# Variants of a minibinder against cystatin A

The target, cystatin A: MIPGGLTDAKPATPEIQEMVNKFKTQLEEETNENYEEFEAVEYKTQVVAGINYYVKVRVGEDRYIHMKIFKPLPGQNQDLVLSGYQIDKSKNDELIGFQ

The starting binder: ESERERYLREMDRNVRIFMKHLEENVDKVTKEEAQDPLAPANPLRLILEENFPKYAESNKEKMEALKEYRKRVEKIVKKLEKKLQ

This is the structural model for those sequences.
Amino acid sequence: MIPGGLTDAKPATPEIQEMVNKFKTQLEEETNENYEEFEAVEYKTQVVAGINYYVKVRVGEDRYIHMKIFKPLPGQNQDLVLSGYQIDKSKNDELIGFQ
Amino acid sequence: ESERERYLREMDRNVRIFMKHLEENVDKVTKEEAQDPLAPANPLRLILEENFPKYAESNKEKMEALKEYRKRVEKIVKKLEKKLQ
Repeated sequence: MIPGGLTDAKPATPEIQEMVNKFKTQLEEETNENYEEFEAVEYKTQVVAGINYYVKVRVGEDRYIHMKIFKPLPGQNQDLVLSGYQIDKSKNDELIGFQ
Repeated sequence: ESERERYLREMDRNVRIFMKHLEENVDKVTKEEAQDPLAPANPLRLILEENFPKYAESNKEKMEALKEYRKRVEKIVKKLEKKLQ
């Protein structure tokens, strides 16, 4: 699988942390977990008809979640969408595109 | 068509769609959206800086298009910054 269309990984920013925080409760409910740690560490973007953000989030010592968050095209008065996630990731698992 | 060529074609199409949307809809972009450090043009700028040239480097036509795309994104950014004034 070739991860074309994704940027190189960038260090997470406070803004990326704020973005993933919006979905923390939804994610906890869906995974039946309480994440005492929820730290975005890096992200990639993909331009589609909007923007996909793929964010690596640390939730434990060697426990990571990859989150896919869709930001609609601007000026459409639409909210971010948590499109998907992959649990049980490790520190060195690369962010790659997923459905 | 190779996978690399397909990714370049898809990237080119998506960049063009996004740029056209922004150019046509600047008035509908809210101040909040324009102030976001993840503002509408930032992912475009990153892709044009990183991935597009990597995939297009051996394609003269796409490298020429890249120059135009960068100018268009720069103009979009200036218009969005003006909304904050």

All structures and binding effects described here, however plausible, are computed rather than measured.

## Step 1: glutamate 33 to histidine

Each step mutates the reference, the best binder so far, initially the starting design. Here the binder's Glu33 touches target Pro74 and hydrogen-bonds to the Gly75 backbone. Histidine probably impairs binding, according to the prediction, and is discarded. No reliable pose emerges to explain why.

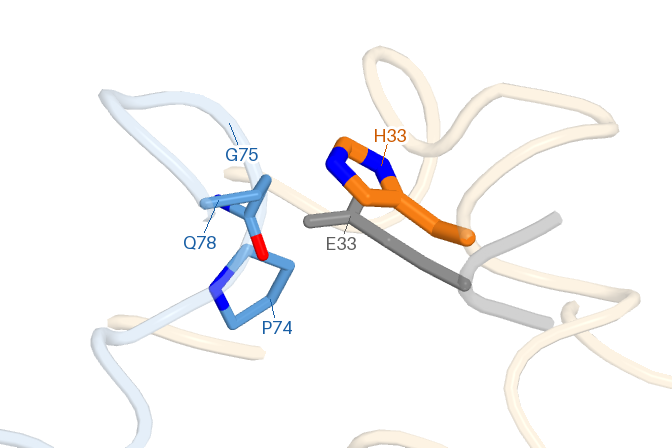
Glutamate 33 (gray) to histidine (orange), with target Pro74, Gly75 and Gln78 (blue). These views use one predicted model apiece and draw its polar contacts as dashes; only those that persist from model to model count as bonds in the text.

## Step 2: phenylalanine 18 to valine and proline 40 to valine

Binder Phe18 rests against target Val47, Ile51, Leu73 and Pro74; binder Pro40 also meets Pro74. With both valines, the binder is expected to bind more tightly and becomes the reference. Val18 retains only Leu73, while Val40 reaches target Ile51, Lys71 and Pro74. The redistributed nonpolar packing may fit better, but neither mutation can be credited alone.

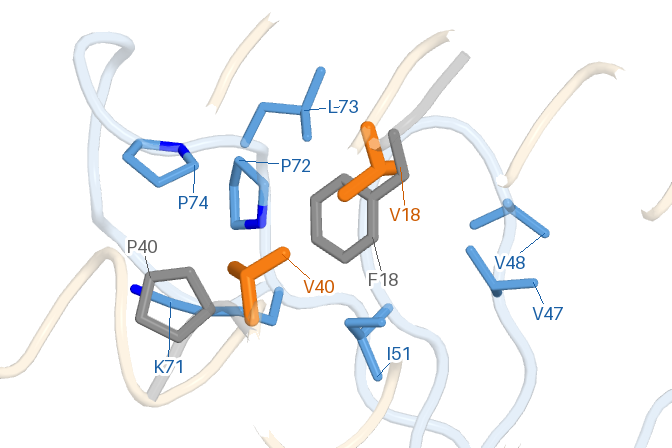
Phenylalanine 18 and proline 40 to valine, with target Val47, Ile51, Lys71, Leu73 and Pro74.

## Step 3: aspartate 36 to serine

Binder Asp36 forms a salt bridge with target Lys71 and touches Gln78. It would seem that serine leaves predicted affinity lower, so aspartate stays. Ser36 hydrogen-bonds to both residues, but a neutral hydroxyl presumably complements lysine less well than a carboxylate.

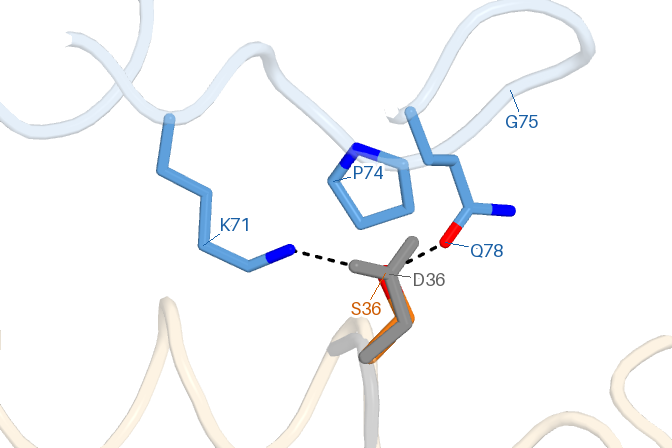
Aspartate 36 to serine, with target Lys71 and Gln78.

## Step 4: proline 43 to lysine

Pro43, in the binder's second helix, lies against the target's strand residues Thr45 and Ile51. Lysine makes predicted binding much weaker and is rejected. The pose is uncertain, though a long, charged side chain plausibly fits badly in place of a compact ring.

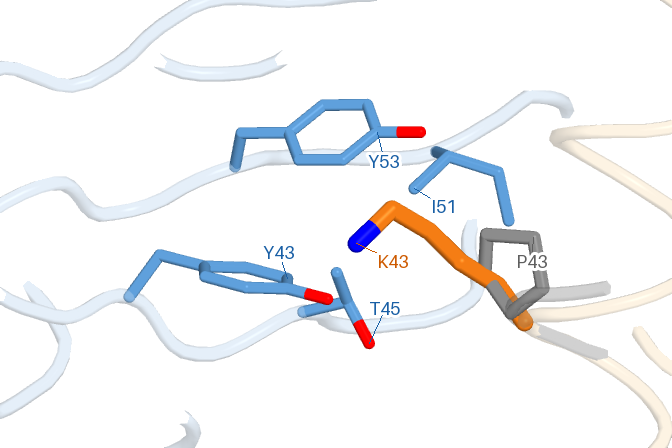
Proline 43 to lysine, overlaid on the reference pose, with target Thr45, Ile51 and Tyr53.

## Step 5: leucine 22 to phenylalanine

Leu22, in the binder's first helix, touches target Pro74. Phenylalanine probably impairs modelled binding, and leucine remains. The ring still meets Pro74, but neighbouring contacts rearrange, and the binder's Ala39 backbone loses its hydrogen bond to target Tyr53. The added bulk may disturb how the second helix sits.

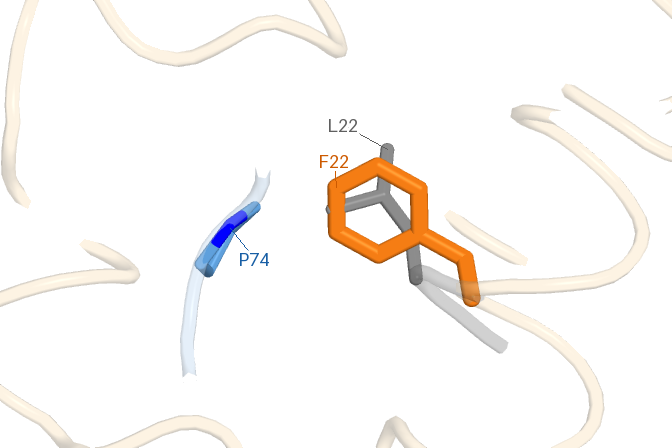
Leucine 22 to phenylalanine, with target Pro74.

## Step 6: aspartate 36 to proline

The reference's Asp36 still contacts target Lys71 and Gln78. With proline there, the binder is expected to bind far less tightly, so the reference stands. There is no dependable pose, but proline removes both the charge and a backbone amide hydrogen, and may distort the helix.

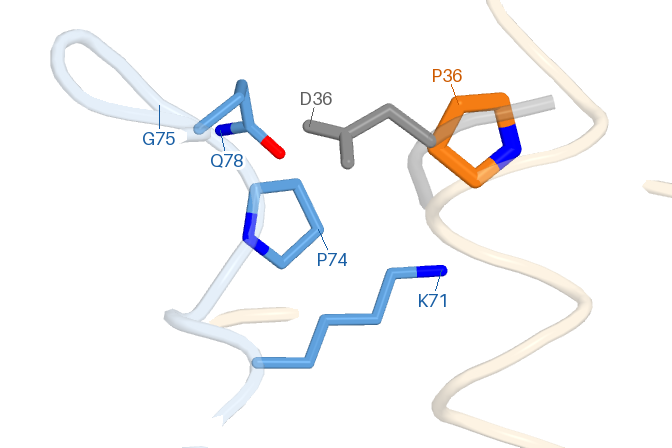
Aspartate 36 to proline, with target Lys71 and Gln78.

## Step 7: proline 43 to tyrosine

An aromatic residue now replaces binder Pro43 against target Thr45 and Ile51. Tyrosine appears to leave computed affinity much lower and is dropped. As with lysine, the binder cannot be placed reliably, which suggests little room for large side chains.

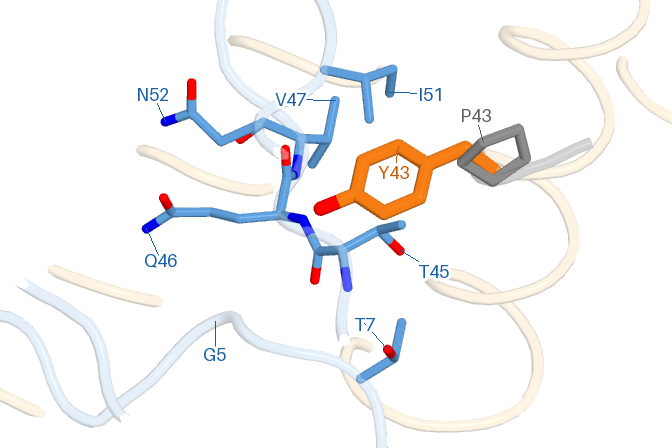
Proline 43 to tyrosine, overlaid on the reference pose, with target Thr45, Val47 and Ile51.

## Step 8: asparagine 14 to proline and histidine 21 to phenylalanine

Binder Asn14 touches target Val47 and Val48; binder His21 touches Leu73 and Pro74, hydrogen-bonding to the latter's backbone. The pair makes predicted binding weaker and is not kept. Both positions retain their packing, but that hydrogen bond disappears, as does the salt bridge to target Lys71. Lost polar contacts or helix strain from proline could be responsible.

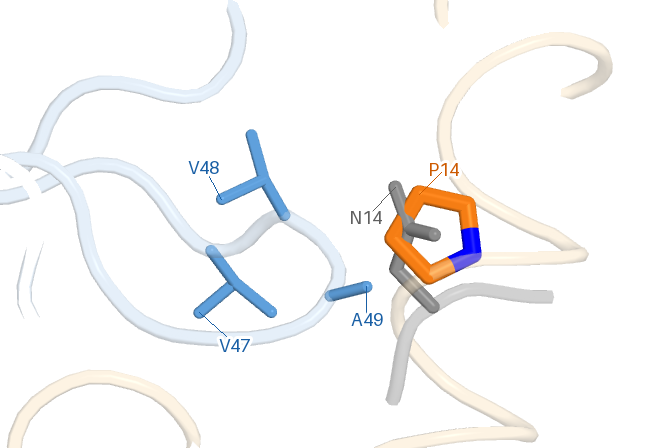
Asparagine 14 to proline, with target Val47, Val48 and Ala49.

## Step 9: proline 37 to tyrosine

Binder Pro37 sits against the target's loop residue Pro74. Tyrosine probably improves modelled binding and enters the reference. Tyr37 keeps that contact, and binder Ile17 and Ile47 gain target Ala49 and Gly5, respectively, although binder Asp36 loses its salt bridge. An aromatic face may suit Pro74, and removing a proline may steady the helix.

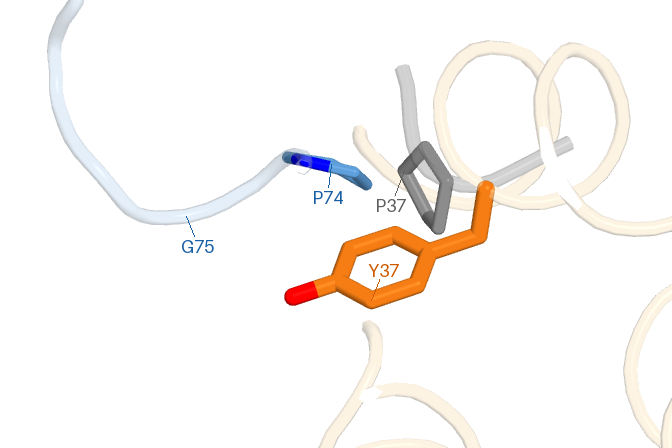
Proline 37 to tyrosine, with target Pro74 and Gly75.

## Step 10: histidine 21 to arginine and proline 43 to glutamate

Binder His21 meets target Leu73, Gln76 and the Pro74 backbone, while binder Pro43 meets Thr45 and Ile51. With both mutations, the binder is expected to bind far less tightly, and neither is retained. Arg21 keeps only Leu73. Glu43 preserves the packing, hydrogen-bonds to Thr45 and forms a salt bridge with target Lys10. Histidine's lost contacts, or a charge beside nonpolar Ile51, may outweigh these gains.

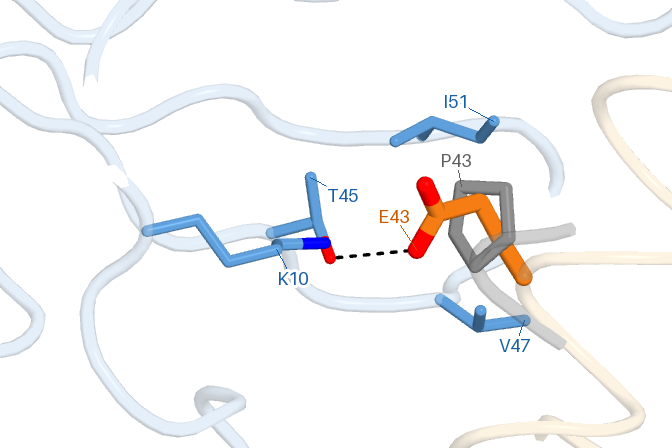
Proline 43 to glutamate, with target Lys10, Thr45 and Ile51.

## Step 11: glutamate 50 to aspartate

Binder Glu50 pairs with target Lys10 and hydrogen-bonds to the Asp8 backbone, near that residue's negative charge. Aspartate would seem to leave predicted affinity about where it was, and glutamate stays. Asp50 loses both bonds yet remains near Asp8, so the contacts do not explain this tolerance.

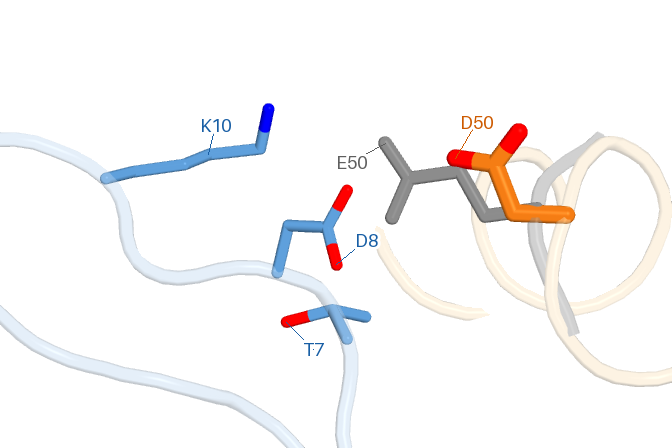
Glutamate 50 to aspartate, with target Thr7, Asp8 and Lys10.

## Step 12: leucine 46 to threonine

Binder Leu46 only grazes target Thr7 and Lys10. Threonine makes predicted binding scarcely different, leaving the reference unchanged. Thr46 settles against Thr7 while binder Ile47 loses target Gly5, perhaps an even exchange of minor contacts.

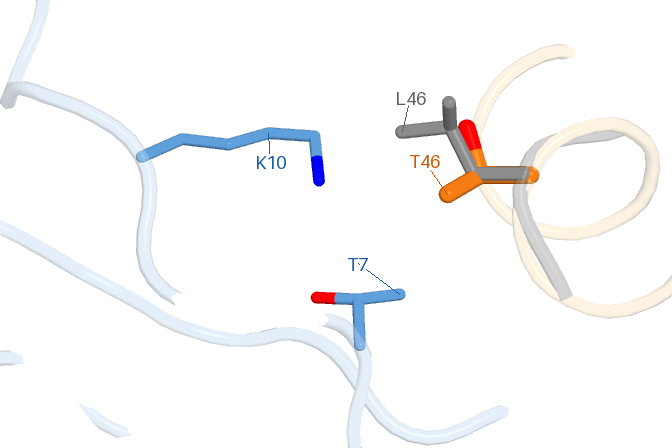
Leucine 46 to threonine, with target Thr7 and Lys10.

## Step 13: asparagine 14 to tyrosine

In the current reference, Asn14 touches target Val47 and Val48 and hydrogen-bonds to the Val47 backbone. Tyrosine probably impairs binding severely, by prediction, and is rejected. No trustworthy pose results; the ring may be too large for this close approach.

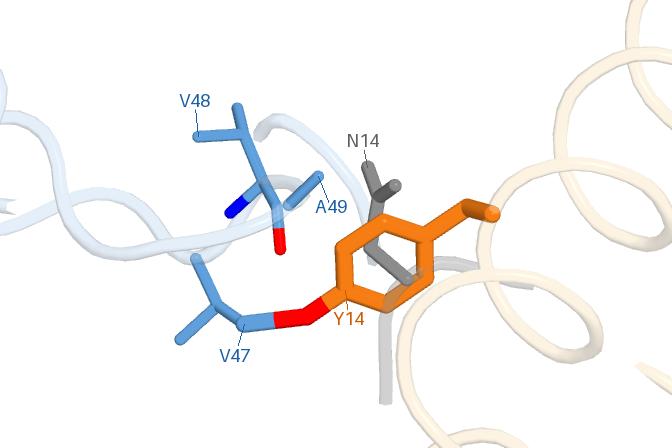
Asparagine 14 to tyrosine, with target Val47, Val48 and Ala49.

## Step 14: asparagine 14 to aspartate

This mutation preserves the size of binder Asn14 beside target Val47 and Val48. With aspartate, the binder is expected to bind less tightly, so asparagine remains. Asp14 touches both valines but loses the hydrogen bond, presumably because a carboxylate cannot donate one.

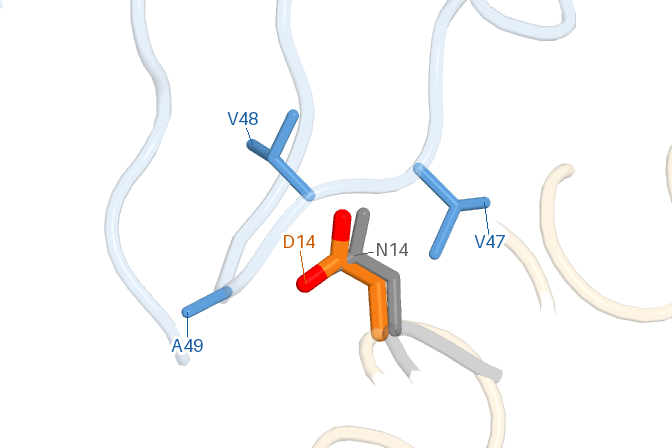
Asparagine 14 to aspartate, with target Val47, Val48 and Ala49.

## Step 15: leucine 44 to tyrosine

Binder Leu44 makes only glancing contact with target Val47. It would seem that tyrosine leaves computed affinity far lower, and it is discarded. Tyr44 meets Val47 and hydrogen-bonds to the target's Val48 backbone, but the binder shifts: its Asn14 and Val18 lose packing against Val47, and its Pro43 leaves target Ile51. Accommodating the ring apparently costs more than it returns.

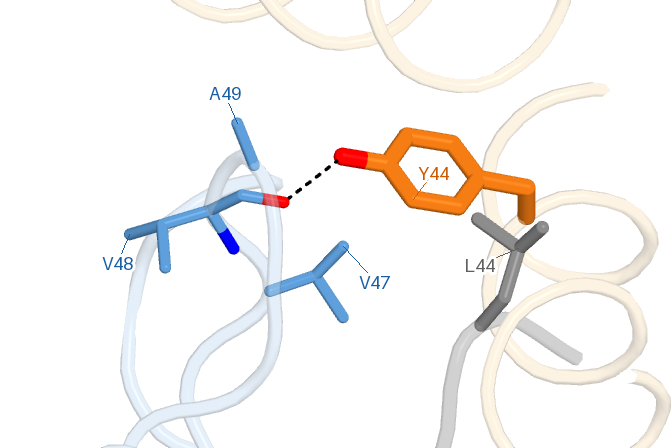
Leucine 44 to tyrosine, with target Val47, Val48 and Ala49.

## Step 16: valine 40 to isoleucine and asparagine 51 to phenylalanine

Binder Val40 touches target Ile51 and Pro74, and binder Asn51 hydrogen-bonds to the target's Leu6 backbone. Together the mutations make predicted binding weaker and are dropped. Ile40 adds target Lys71 and Leu73, while Phe51 trades the hydrogen bond for contact with target Gly5. That trade may be costly, although the two effects cannot be separated.

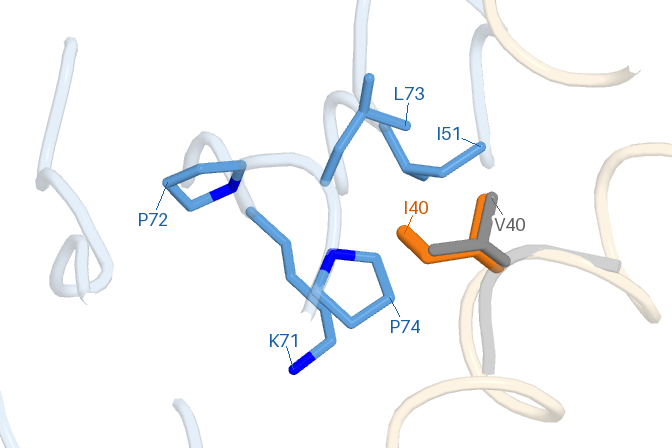
Valine 40 to isoleucine, with target Ile51, Lys71, Leu73 and Pro74.

## Step 17: leucine 46 to aspartate

Binder Leu46 still lies just within reach of target Thr7 and Lys10. Aspartate probably improves modelled binding and joins the reference. Asp46 forms a salt bridge with Lys10, and binder Asp36 regains its bridge to target Lys71. Since neutral threonine changes little here, complementary charge is the likely advantage.

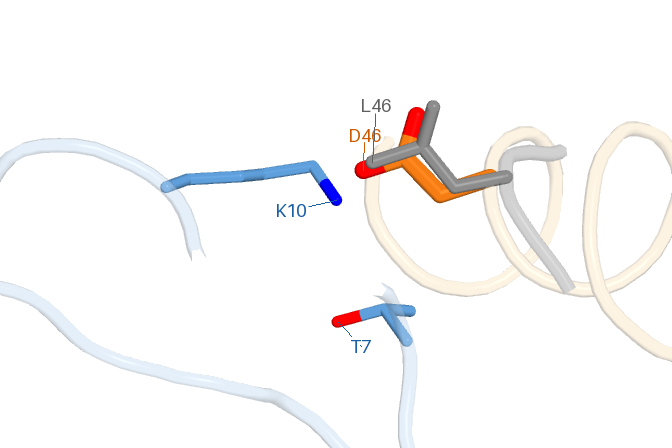
Leucine 46 to aspartate, with target Thr7 and Lys10.

## Step 18: histidine 21 to asparagine and aspartate 36 to arginine

Binder His21 contacts target Leu73, Gln76 and the Pro74 backbone; binder Asp36 pairs with Lys71. With both replaced, the binder is expected to bind less tightly, and the reference holds. Asn21 retains only Leu73, and Arg36 merely brushes target Pro74 and Gln78. The lost hydrogen bond and the reversed charge could each contribute.

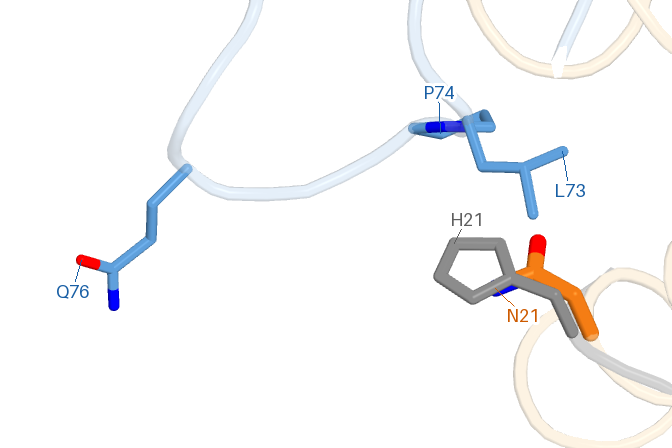
Histidine 21 to asparagine, with target Leu73, Pro74 and Gln76.

## Step 19: alanine 39 to methionine

Binder Ala39 touches target Lys71, and its backbone hydrogen-bonds to target Tyr53. Methionine makes predicted binding much stronger and is carried forward. Met39 keeps the bond and lies against target Glu15, Tyr53 and Lys71, while binder Gln35 also reaches Glu15. The long, flexible side chain likely fills space between the target's helix and strands that alanine leaves empty.

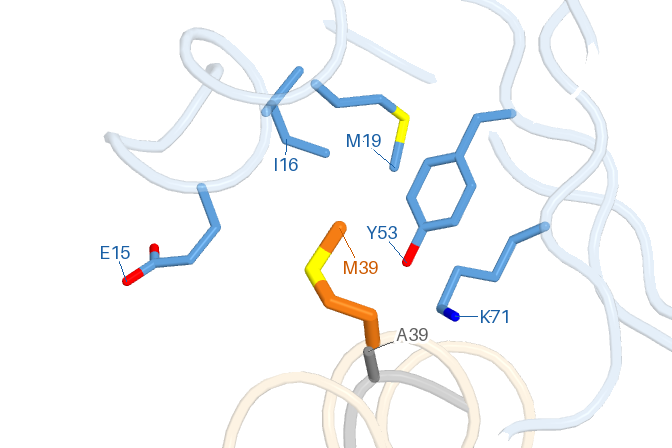
Alanine 39 to methionine, with target Glu15, Ile16, Met19, Tyr53 and Lys71.

## What cystatin A wants from a binder

The best design overall: ESERERYLREMDRNVRIVMKHLEENVDKVTKEEAQDYLMVANPLRDILEENFPKYAESNKEKMEALKEYRKRVEKIVKKLEKKLQ

It carries Val18, Tyr37, Met39, Val40 and Asp46, and is predicted to bind far more tightly than the starting design.

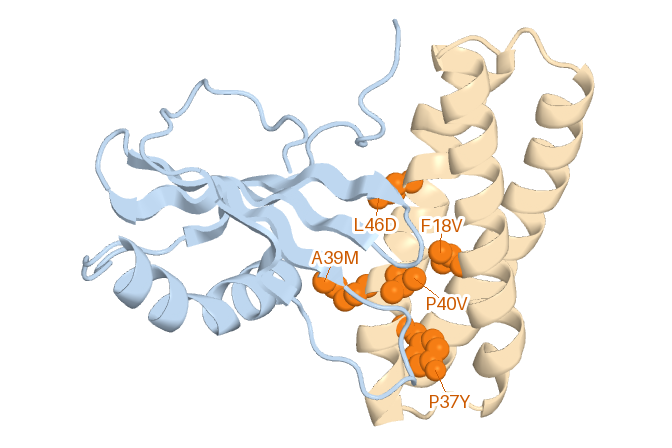
The final complex, with the target pale blue, the binder pale orange and side chains that differ from the start as orange spheres.

The predictions favor well-fitted nonpolar packing: methionine at binder position 39 against target Glu15, Tyr53 and Lys71; tyrosine at 37 against Pro74; and valines at 18 and 40, tested together, around Ile51, Leu73 and Pro74. Compact proline suits position 43.

Around this core, they favor keeping the binder's Asn14, His21 and Asn51, which can hydrogen-bond to the target backbone, although the evidence for the last two comes from paired mutations. Aspartates at 36 and 46 complement target Lys71 and Lys10, even though Asp46 touches Lys10 without a salt bridge in the final model. Position 50 accepts either acidic residue.

The predictions argue against large side chains at binder positions 14 and 43, aromatic replacements for leucines 22 and 44, aspartate at 14, histidine at 33, and giving up the acid at 36, especially for proline.